Researcher: The target is archease from Thermoprotei: MDTGTMGRIVEVEHTADVMYIVEAQSLEKLFEYAALGMFRYISPDLSRVSPIIGVELTCRGIDLENLLYRWLEDLIILHDTRGLVFSRFIVKGIYRVEEGGEQSYILKGFAAGERYDPRKHAPGIVVKAVTYSQMAIERVGDLWRVSIVLDI

The starting nanobody is: EVQLVESGGGVVQPGGSLRLSCAASGFTFSSYRMYWYRQAAGIERELIAAIGIDGYSYYVDSVKGRFTISRDNSENTMYLQMNSLRAEDTGLYYCARLAGDGRHYGPPGAMIWGQGTLVTVSS

This is the structural model for those sequences.
Amino acid sequence: MDTGTMGRIVEVEHTADVMYIVEAQSLEKLFEYAALGMFRYISPDLSRVSPIIGVELTCRGIDLENLLYRWLEDLIILHDTRGLVFSRFIVKGIYRVEEGGEQSYILKGFAAGERYDPRKHAPGIVVKAVTYSQMAIERVGDLWRVSIVLDI
Amino acid sequence: EVQLVESGGGVVQPGGSLRLSCAASGFTFSSYRMYWYRQAAGIERELIAAIGIDGYSYYVDSVKGRFTISRDNSENTMYLQMNSLRAEDTGLYYCARLAGDGRHYGPPGAMIWGQGTLVTVSS
């Protein structure tokens, strides 16, 4: 279990897929730890990934779960298409917006890492997709919690 | 065997439209994010759009507002609607799927490619 001052990641064994649980003191930290947890499957030792290439991200979702899905999917797309492995994630803010009486959310974020190098980076698993399976962001005491299932 | 077959390319005037198709076979199409890339002469293939398993669409800035990616899982087919075409859009268009699966390691960015379909925006 990797616990920072504001969040943690708990790996949960799941047949045919991988599942992990994220808890954090804020939604921003929850989303950061969700990304970190996913990338630990992609490359198990992120201490070997230097955060030297930065990417700004803006995501929009119709609810918080959709926003989390889009945040993680955009990161997978960058990994798959640009060969980047990320080790640092910052969610600068999650903003609720109303347009025409309907609510949505905007995330402004940042990810940093480097190009995958098999001589430097530990090999992990291929993540085909983030799924909505069992994804529910909820308050548990003083913490936010979410379960994330990755299709591998 | 995984196969991806592009079609719908052709010659079109600037400002015109084309719709590309990618027919997929040999895998569970609905379980994969799918990609469109293009390759102009003398440069590397570049990502232009992606579509997720739930229909989430991702576009690079140069095509936002002009191109629309979609999928029909019942037909195992992905589409790219290209509007307001420009000379810069000329190139060979490929559909792609991530090459690796599950608990087998693969290099990041490794793809299974179609043969491509040529789009020429003439003028």

Modeller: All structures here are predictions, and every verdict on binding is computed from them rather than measured.

Researcher: Numbering sequentially along each chain, what comes of changing the binder's histidine 104 to arginine and proline 108 to glycine, both in CDR3?

Modeller: The variant is a far poorer predicted binder than the start. His104 only grazes the target's Val126, while Pro108 rests against its His79, Gly83 and Tyr116. The variant has no reliable placement on the target. Trading rigid proline for flexible glycine may loosen the loop, but this pair cannot separate the two replacements.

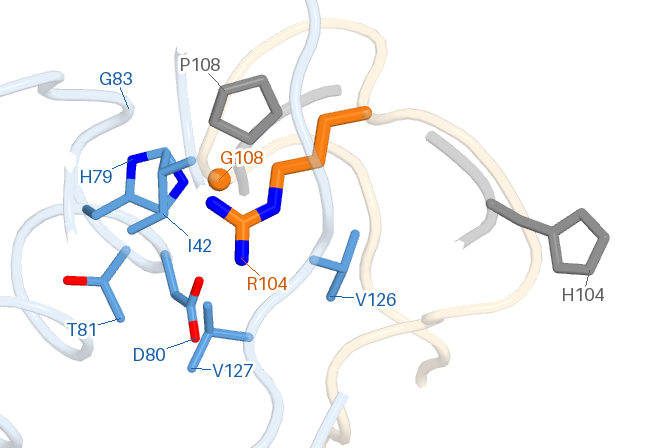
Proline 108 to glycine and histidine 104 to arginine, overlaid on the earlier pose near target His79 and Val126, with old side chains gray, new ones orange and target residues blue. Throughout, dashed lines are the polar contacts of just the one model drawn; the text goes by what most predictions agree on, which may be fewer bonds.

Researcher: What about glycine 52 to serine in CDR2, with aspartate 101 to serine in CDR3?

Modeller: That gives a better predicted binder, which becomes the running best. Gly52 hardly reaches the target's Tyr69 and Glu73, whereas Ser52 hydrogen-bonds to Tyr69. Position 101 still brushes target Val126 and now also Lys128, and the binder's Arg103 gains contact with target Ile125. A small hydroxyl meeting a tyrosine is a plausible benefit, though either replacement could contribute.

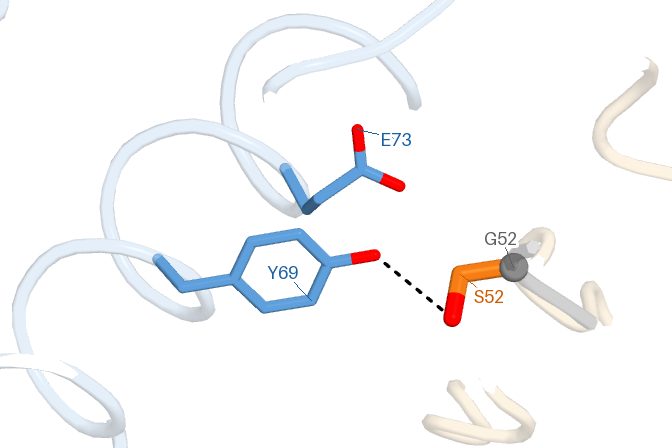
Glycine 52 to serine, beside target Tyr69 and Glu73.

Researcher: How does tyrosine 56 to arginine, in CDR2, fare?

Modeller: It is a far poorer predicted binder than the running best. Tyr56 lies against the target's helical Tyr69, Arg70, Glu73 and Asp74, and hydrogen-bonds to Asp74. Arginine merely skims target Asn66 and Arg70, and the binder's Ala50 loses contact with target Ile77. Despite the nearby acids, this spot seems to suit a broad ring better than a flexible positive chain.

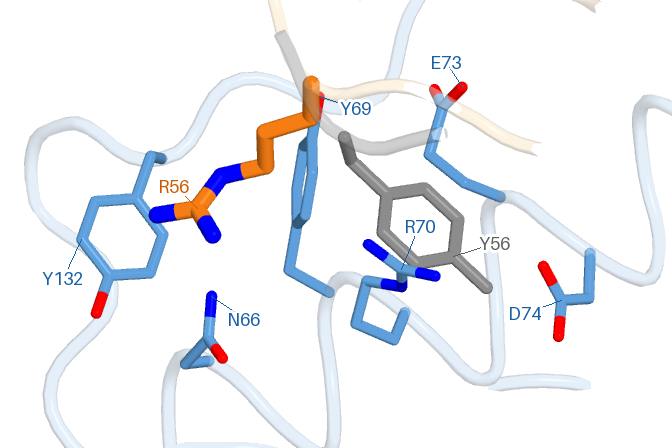
Tyrosine 56 to arginine, with target Asn66, Arg70 and Asp74.

Researcher: And arginine 33 to glycine in CDR1, together with glycine 102 to leucine in CDR3?

Modeller: A far poorer predicted binder results. Arg33 forms salt bridges with the target's Glu73 and Asp80, leans on Ile76 and Ile77, and hydrogen-bonds to the backbone of Lys128. The binder's Gly102 shares a backbone hydrogen bond with target Val126. No dependable pose emerges for the variant. Removing the arginine's network is probably costly, though leucine may add harm.

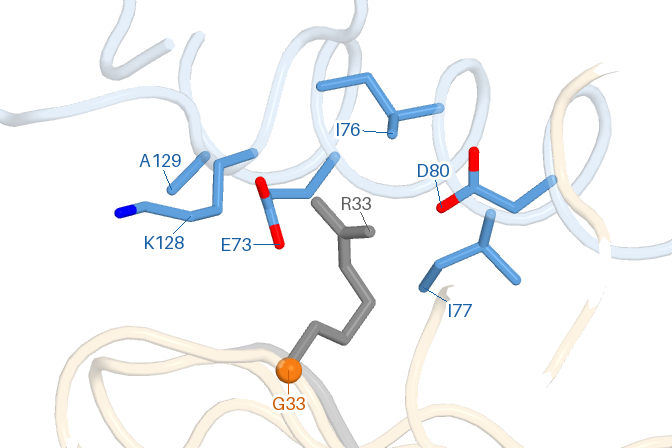
Arginine 33 to glycine, overlaid on the earlier pose near target Glu73 and Asp80.

Researcher: Within CDR3, suppose we change serine 101 to aspartate and proline 108 to arginine.

Modeller: The variant is a much poorer predicted binder. Ser101 only brushes the target's Val126 and Lys128, while Pro108 sits against its His79 and Tyr116. The new contacts are too uncertain to describe. Since the starting design accommodates Asp101, suspicion falls on swapping the compact proline for a long, charged chain, although that replacement is not isolated.

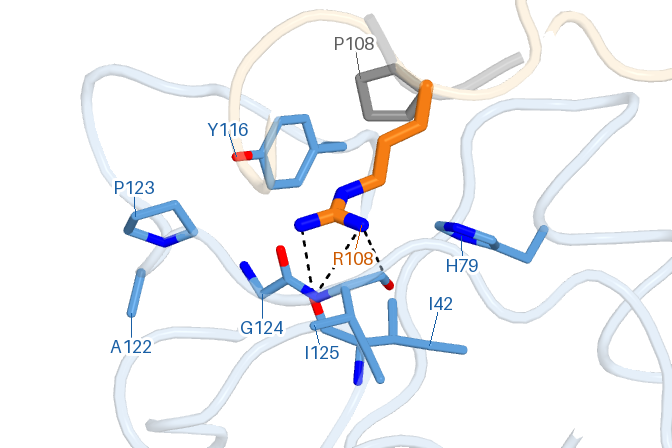
Proline 108 to arginine, near target His79 and Tyr116.

Researcher: What happens with isoleucine 53 to glutamate in CDR2 and glycine 102 to aspartate?

Modeller: They make a far poorer predicted binder. In the running best, Ile53 contacts target Ala129 and Gly102 pairs with the backbone of target Val126, but the variant cannot be placed with confidence. Partly burying new negative charges could be expensive, or the loop may need glycine's freedom at 102.

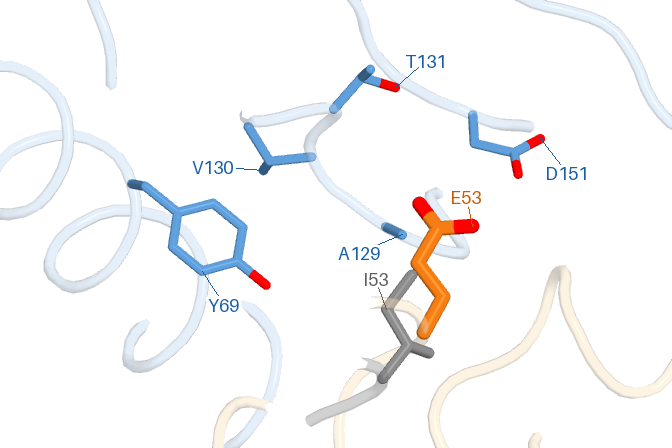
Isoleucine 53 to glutamate, near target Ala129 and Asp151.

Researcher: Take tyrosine 35 to asparagine in CDR1, with glycine 102 to isoleucine.

Modeller: This too is a far poorer predicted binder. Tyr35 lies against the target's Ile77 and Thr81 and hydrogen-bonds to its Asp80. The variant has no trustworthy pose, but asparagine is probably too short to do both jobs, and branched isoleucine might disturb the backbone pairing at 102. Either could account for the loss.

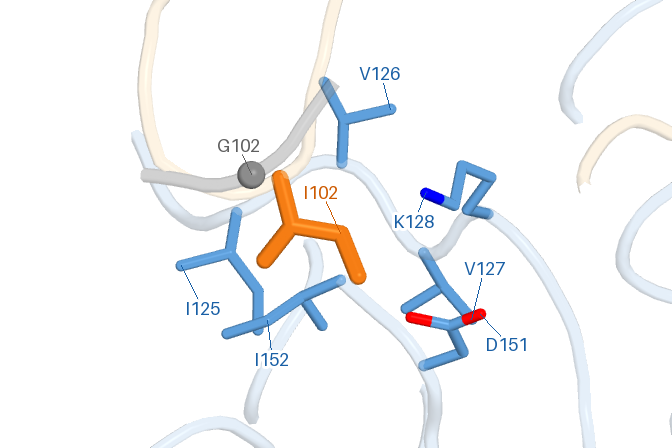
Glycine 102 to isoleucine, overlaid on the earlier pose near target Val126 and Lys128.

Researcher: How about serine 101 to arginine and proline 108 to aspartate?

Modeller: That is a poorer predicted binder. Where Ser101 makes only light contact, Arg101 hydrogen-bonds to the backbone of target Ile152, but brings its positive charge close to target Lys128. Asp108 holds no lasting contact, giving up proline's fit against target His79 and Tyr116. The binder's Tyr35 also loses target Ile77, and its Arg103 loses target Ile125 and Ile152. The new bond apparently cannot offset the repulsion and lost packing.

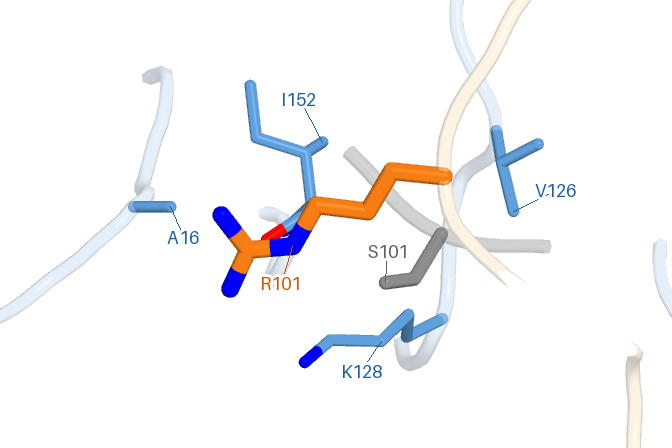
Serine 101 to arginine, with target Lys128 and Ile152.

Researcher: What does arginine 33 to phenylalanine do alone?

Modeller: It yields a far poorer predicted binder, with no convincing placement. Phenylalanine could in principle cover the target's Ile76 and Ile77, but it cannot form arginine's salt bridges or donate its hydrogen bond. This single replacement shows that the predictions depend on position 33 itself.

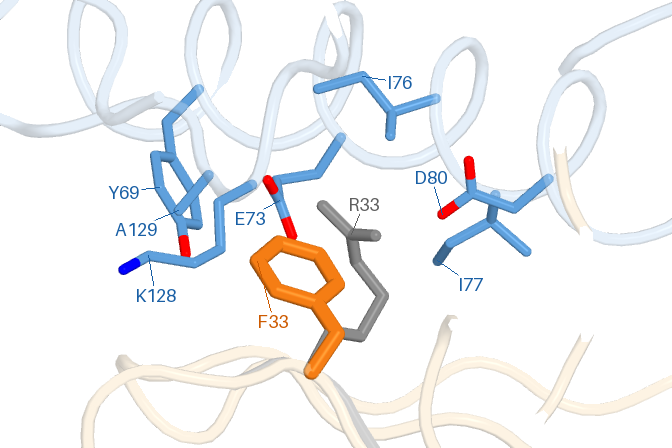
Arginine 33 to phenylalanine, overlaid on the earlier pose near target Glu73, Ile77 and Asp80.

Researcher: And tyrosine 35 to threonine, plus tyrosine 58 to histidine in CDR2?

Modeller: Together they give a much poorer predicted binder. Thr35 just reaches the target's Thr81, without tyrosine's contact with Ile77 or its bond to Asp80. His58 keeps target Ile77 but loses Asp74. Elsewhere, the binder's Ser101 gains target Lys128 and its Tyr105 loses target Gly124. Both smaller side chains appear to cover the helix less well.

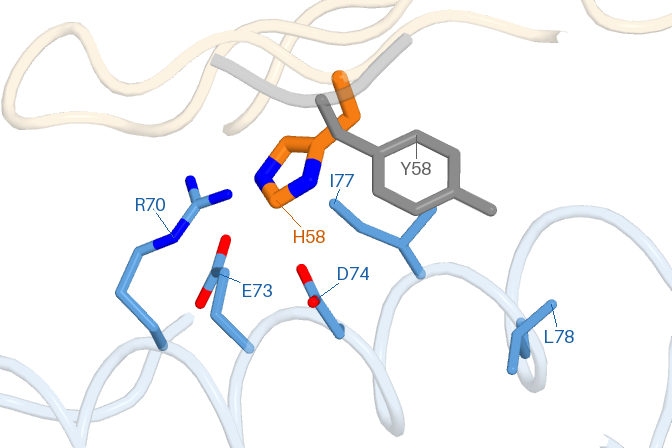
Tyrosine 58 to histidine, beside target Asp74 and Ile77.

Researcher: What of arginine 103 to leucine, in CDR3?

Modeller: It is about as good a predicted binder as the running best, which keeps Arg103. Arginine rests on the target's Ile125 and Ile152, while leucine only skims Gly124 and Ile125. The binder's Tyr105 and Met111 also lose target Gly124 and Asp80, respectively. These contacts seem to contribute little.

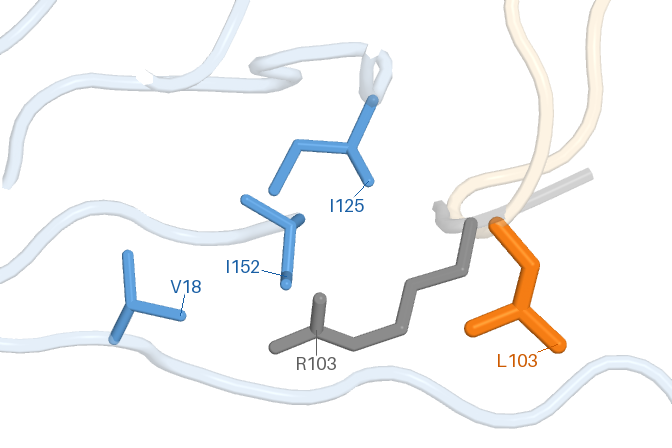
Arginine 103 to leucine, near target Ile125 and Ile152.

Researcher: Consider leucine 98 to aspartate and tyrosine 105 to asparagine, also in CDR3.

Modeller: The pair makes a far poorer predicted binder. Leu98 contacts the target's Asp80 and Val126, and Tyr105 covers its Pro123 and Gly124. The variant's pose is unresolved. Aspartate might repel target Asp80, while asparagine offers less packing surface than a ring.

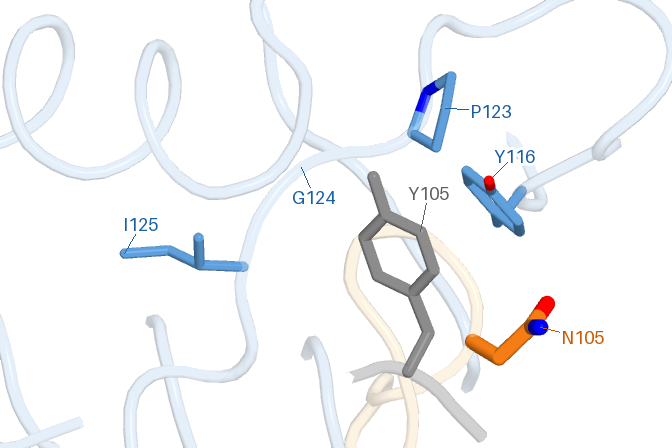
Tyrosine 105 to asparagine, overlaid on the earlier pose near target Pro123 and Gly124.

Researcher: How does arginine 33 to methionine compare?

Modeller: It is a far poorer predicted binder, and no reliable complex emerges. Methionine keeps a long, flexible chain but lacks the charged tip that bridges target Glu73 and Asp80. Alongside glycine and phenylalanine, it suggests that this position needs arginine's charge and hydrogen bonding as well as bulk.

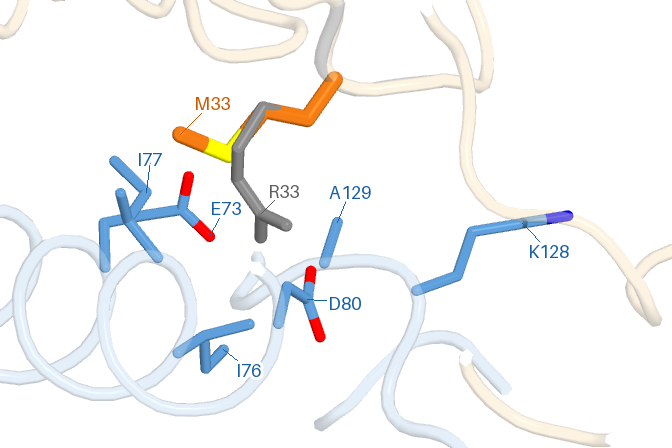
Arginine 33 to methionine, overlaid on the earlier pose near target Glu73 and Asp80.

Researcher: What follows from tyrosine 56 to asparagine and tyrosine 105 to phenylalanine?

Modeller: The outcome is a much poorer predicted binder, whose placement is uncertain. Phenylalanine preserves the ring that meets target Pro123 and Gly124, whereas asparagine removes the ring lying along the target helix and probably the bond to Asp74. Position 56 is the likelier cause, given the result with arginine there, but 105 is not ruled out.

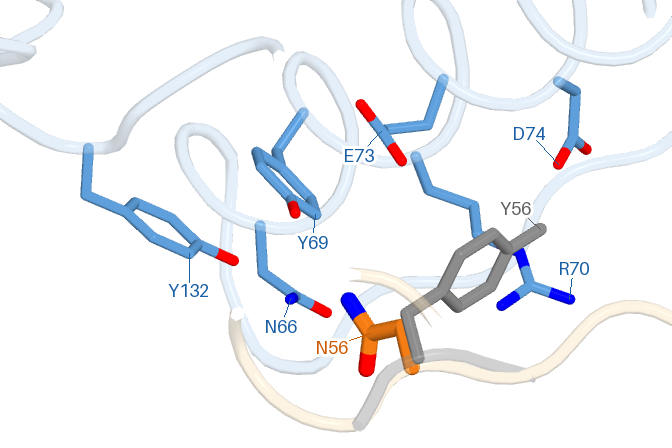
Tyrosine 56 to asparagine, with target Tyr69, Arg70 and Asp74.

Researcher: And tyrosine 56 to glutamine with arginine 103 to isoleucine?

Modeller: That variant is a far poorer predicted binder. Gln56 hydrogen-bonds to the target's Asn66, Arg70 and Tyr132 and contacts Tyr69, but gives up Glu73 and Asp74. Ile103 only grazes target Gly124. The binder's His104 gains a backbone bond to that glycine, while its Tyr105 loses contact there and its Tyr58 loses target Asp74. Extra hydrogen bonds seem to be no substitute for the tyrosine's fit.

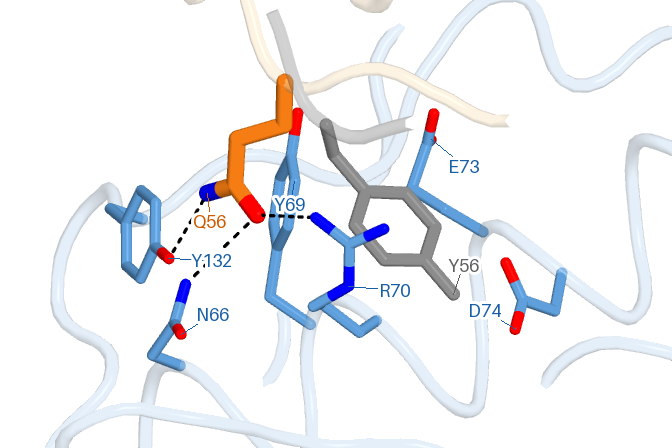
Tyrosine 56 to glutamine, with target Asn66, Arg70 and Tyr132.

Researcher: In CDR2, what about isoleucine 53 to threonine and aspartate 54 to serine?

Modeller: This is a better predicted binder, and both replacements join the running best. Thr53 only brushes the target's Tyr69 and Ala129, easing isoleucine's contact with the latter. Asp54 hardly meets target Tyr69 and Tyr132, whereas Ser54 sits against Tyr69 and hydrogen-bonds to it. Another small, neutral hydroxyl may suit that tyrosine, though the two effects cannot be separated.

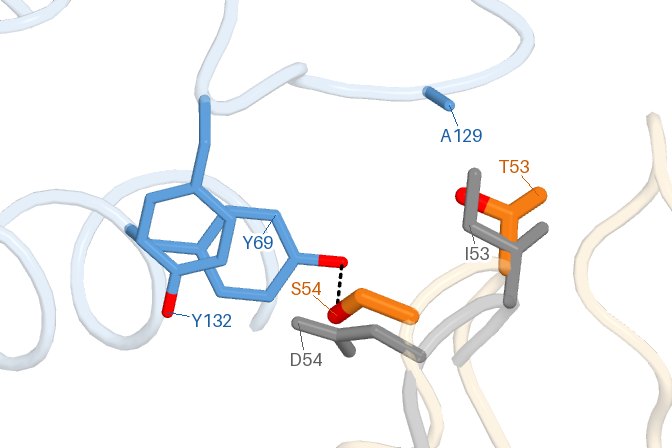
Aspartate 54 to serine and isoleucine 53 to threonine, near target Tyr69, Ala129 and Tyr132.

Researcher: What does histidine 104 to arginine do by itself?

Modeller: It makes a better predicted binder and is kept. His104 has no persistent contact in the running best. Arg104 hydrogen-bonds to the target's His79, pairs backbones with Gly124 and lies against Val126, so its length plausibly helps span helix and loop. The binder's Tyr32 gains a hydrogen bond to target Glu13, while its Arg103 loses target Ile125. This points to proline 108 to glycine as the trouble in the first variant, although the surrounding sequence now differs.

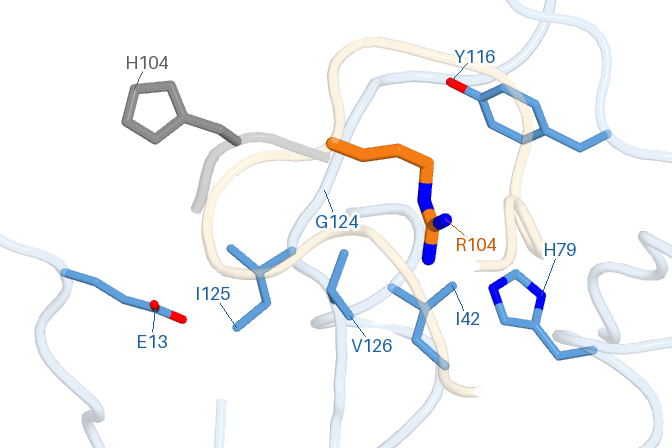
Histidine 104 to arginine, with target His79, Gly124 and Val126.

Researcher: Which design comes out best overall?

Modeller: That last variant, carrying Ser52, Thr53, Ser54, Ser101 and Arg104. It is a far better predicted binder than the start, though confidence in its modelled interface is only moderate. Its sequence is: EVQLVESGGGVVQPGGSLRLSCAASGFTFSSYRMYWYRQAAGIERELIAAISTSGYSYYVDSVKGRFTISRDNSENTMYLQMNSLRAEDTGLYYCARLAGSGRRYGPPGAMIWGQGTLVTVSS

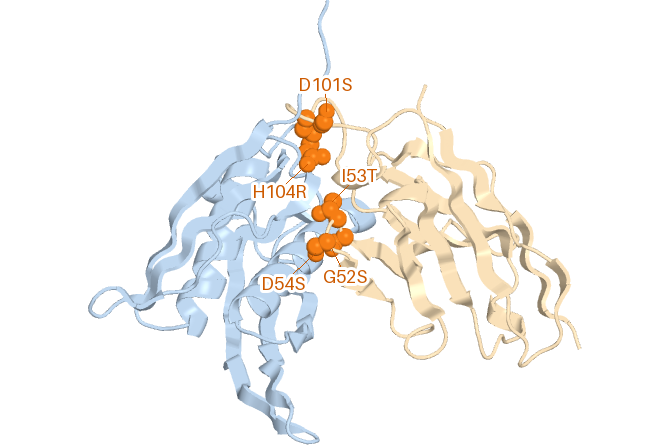
The whole final complex, with the target pale blue, the binder pale orange and side chains that differ from the start as orange spheres.

Researcher: So what does this target want from a binder?

Modeller: The predictions favor arginine at binder position 33, bridging the target's Glu73 and Asp80, with tyrosines at binder positions 35, 56 and 58 covering the same helix. Single replacements make the case clearest for Arg33 and Tyr56. They also favor small hydroxyl side chains at 52 and 54 beside target Tyr69, and arginine at 104 reaching target His79 and Val126.

Paired replacements suggest keeping the binder's Leu98 for nonpolar packing, Gly102 for backbone pairing and Pro108 for a compact fit, while position 103 tolerates leucine. The predictions discourage removing the charge at 33 or the ring at 56 and, less certainly, placing an acid beside target Asp80 or a positive charge beside target Lys128.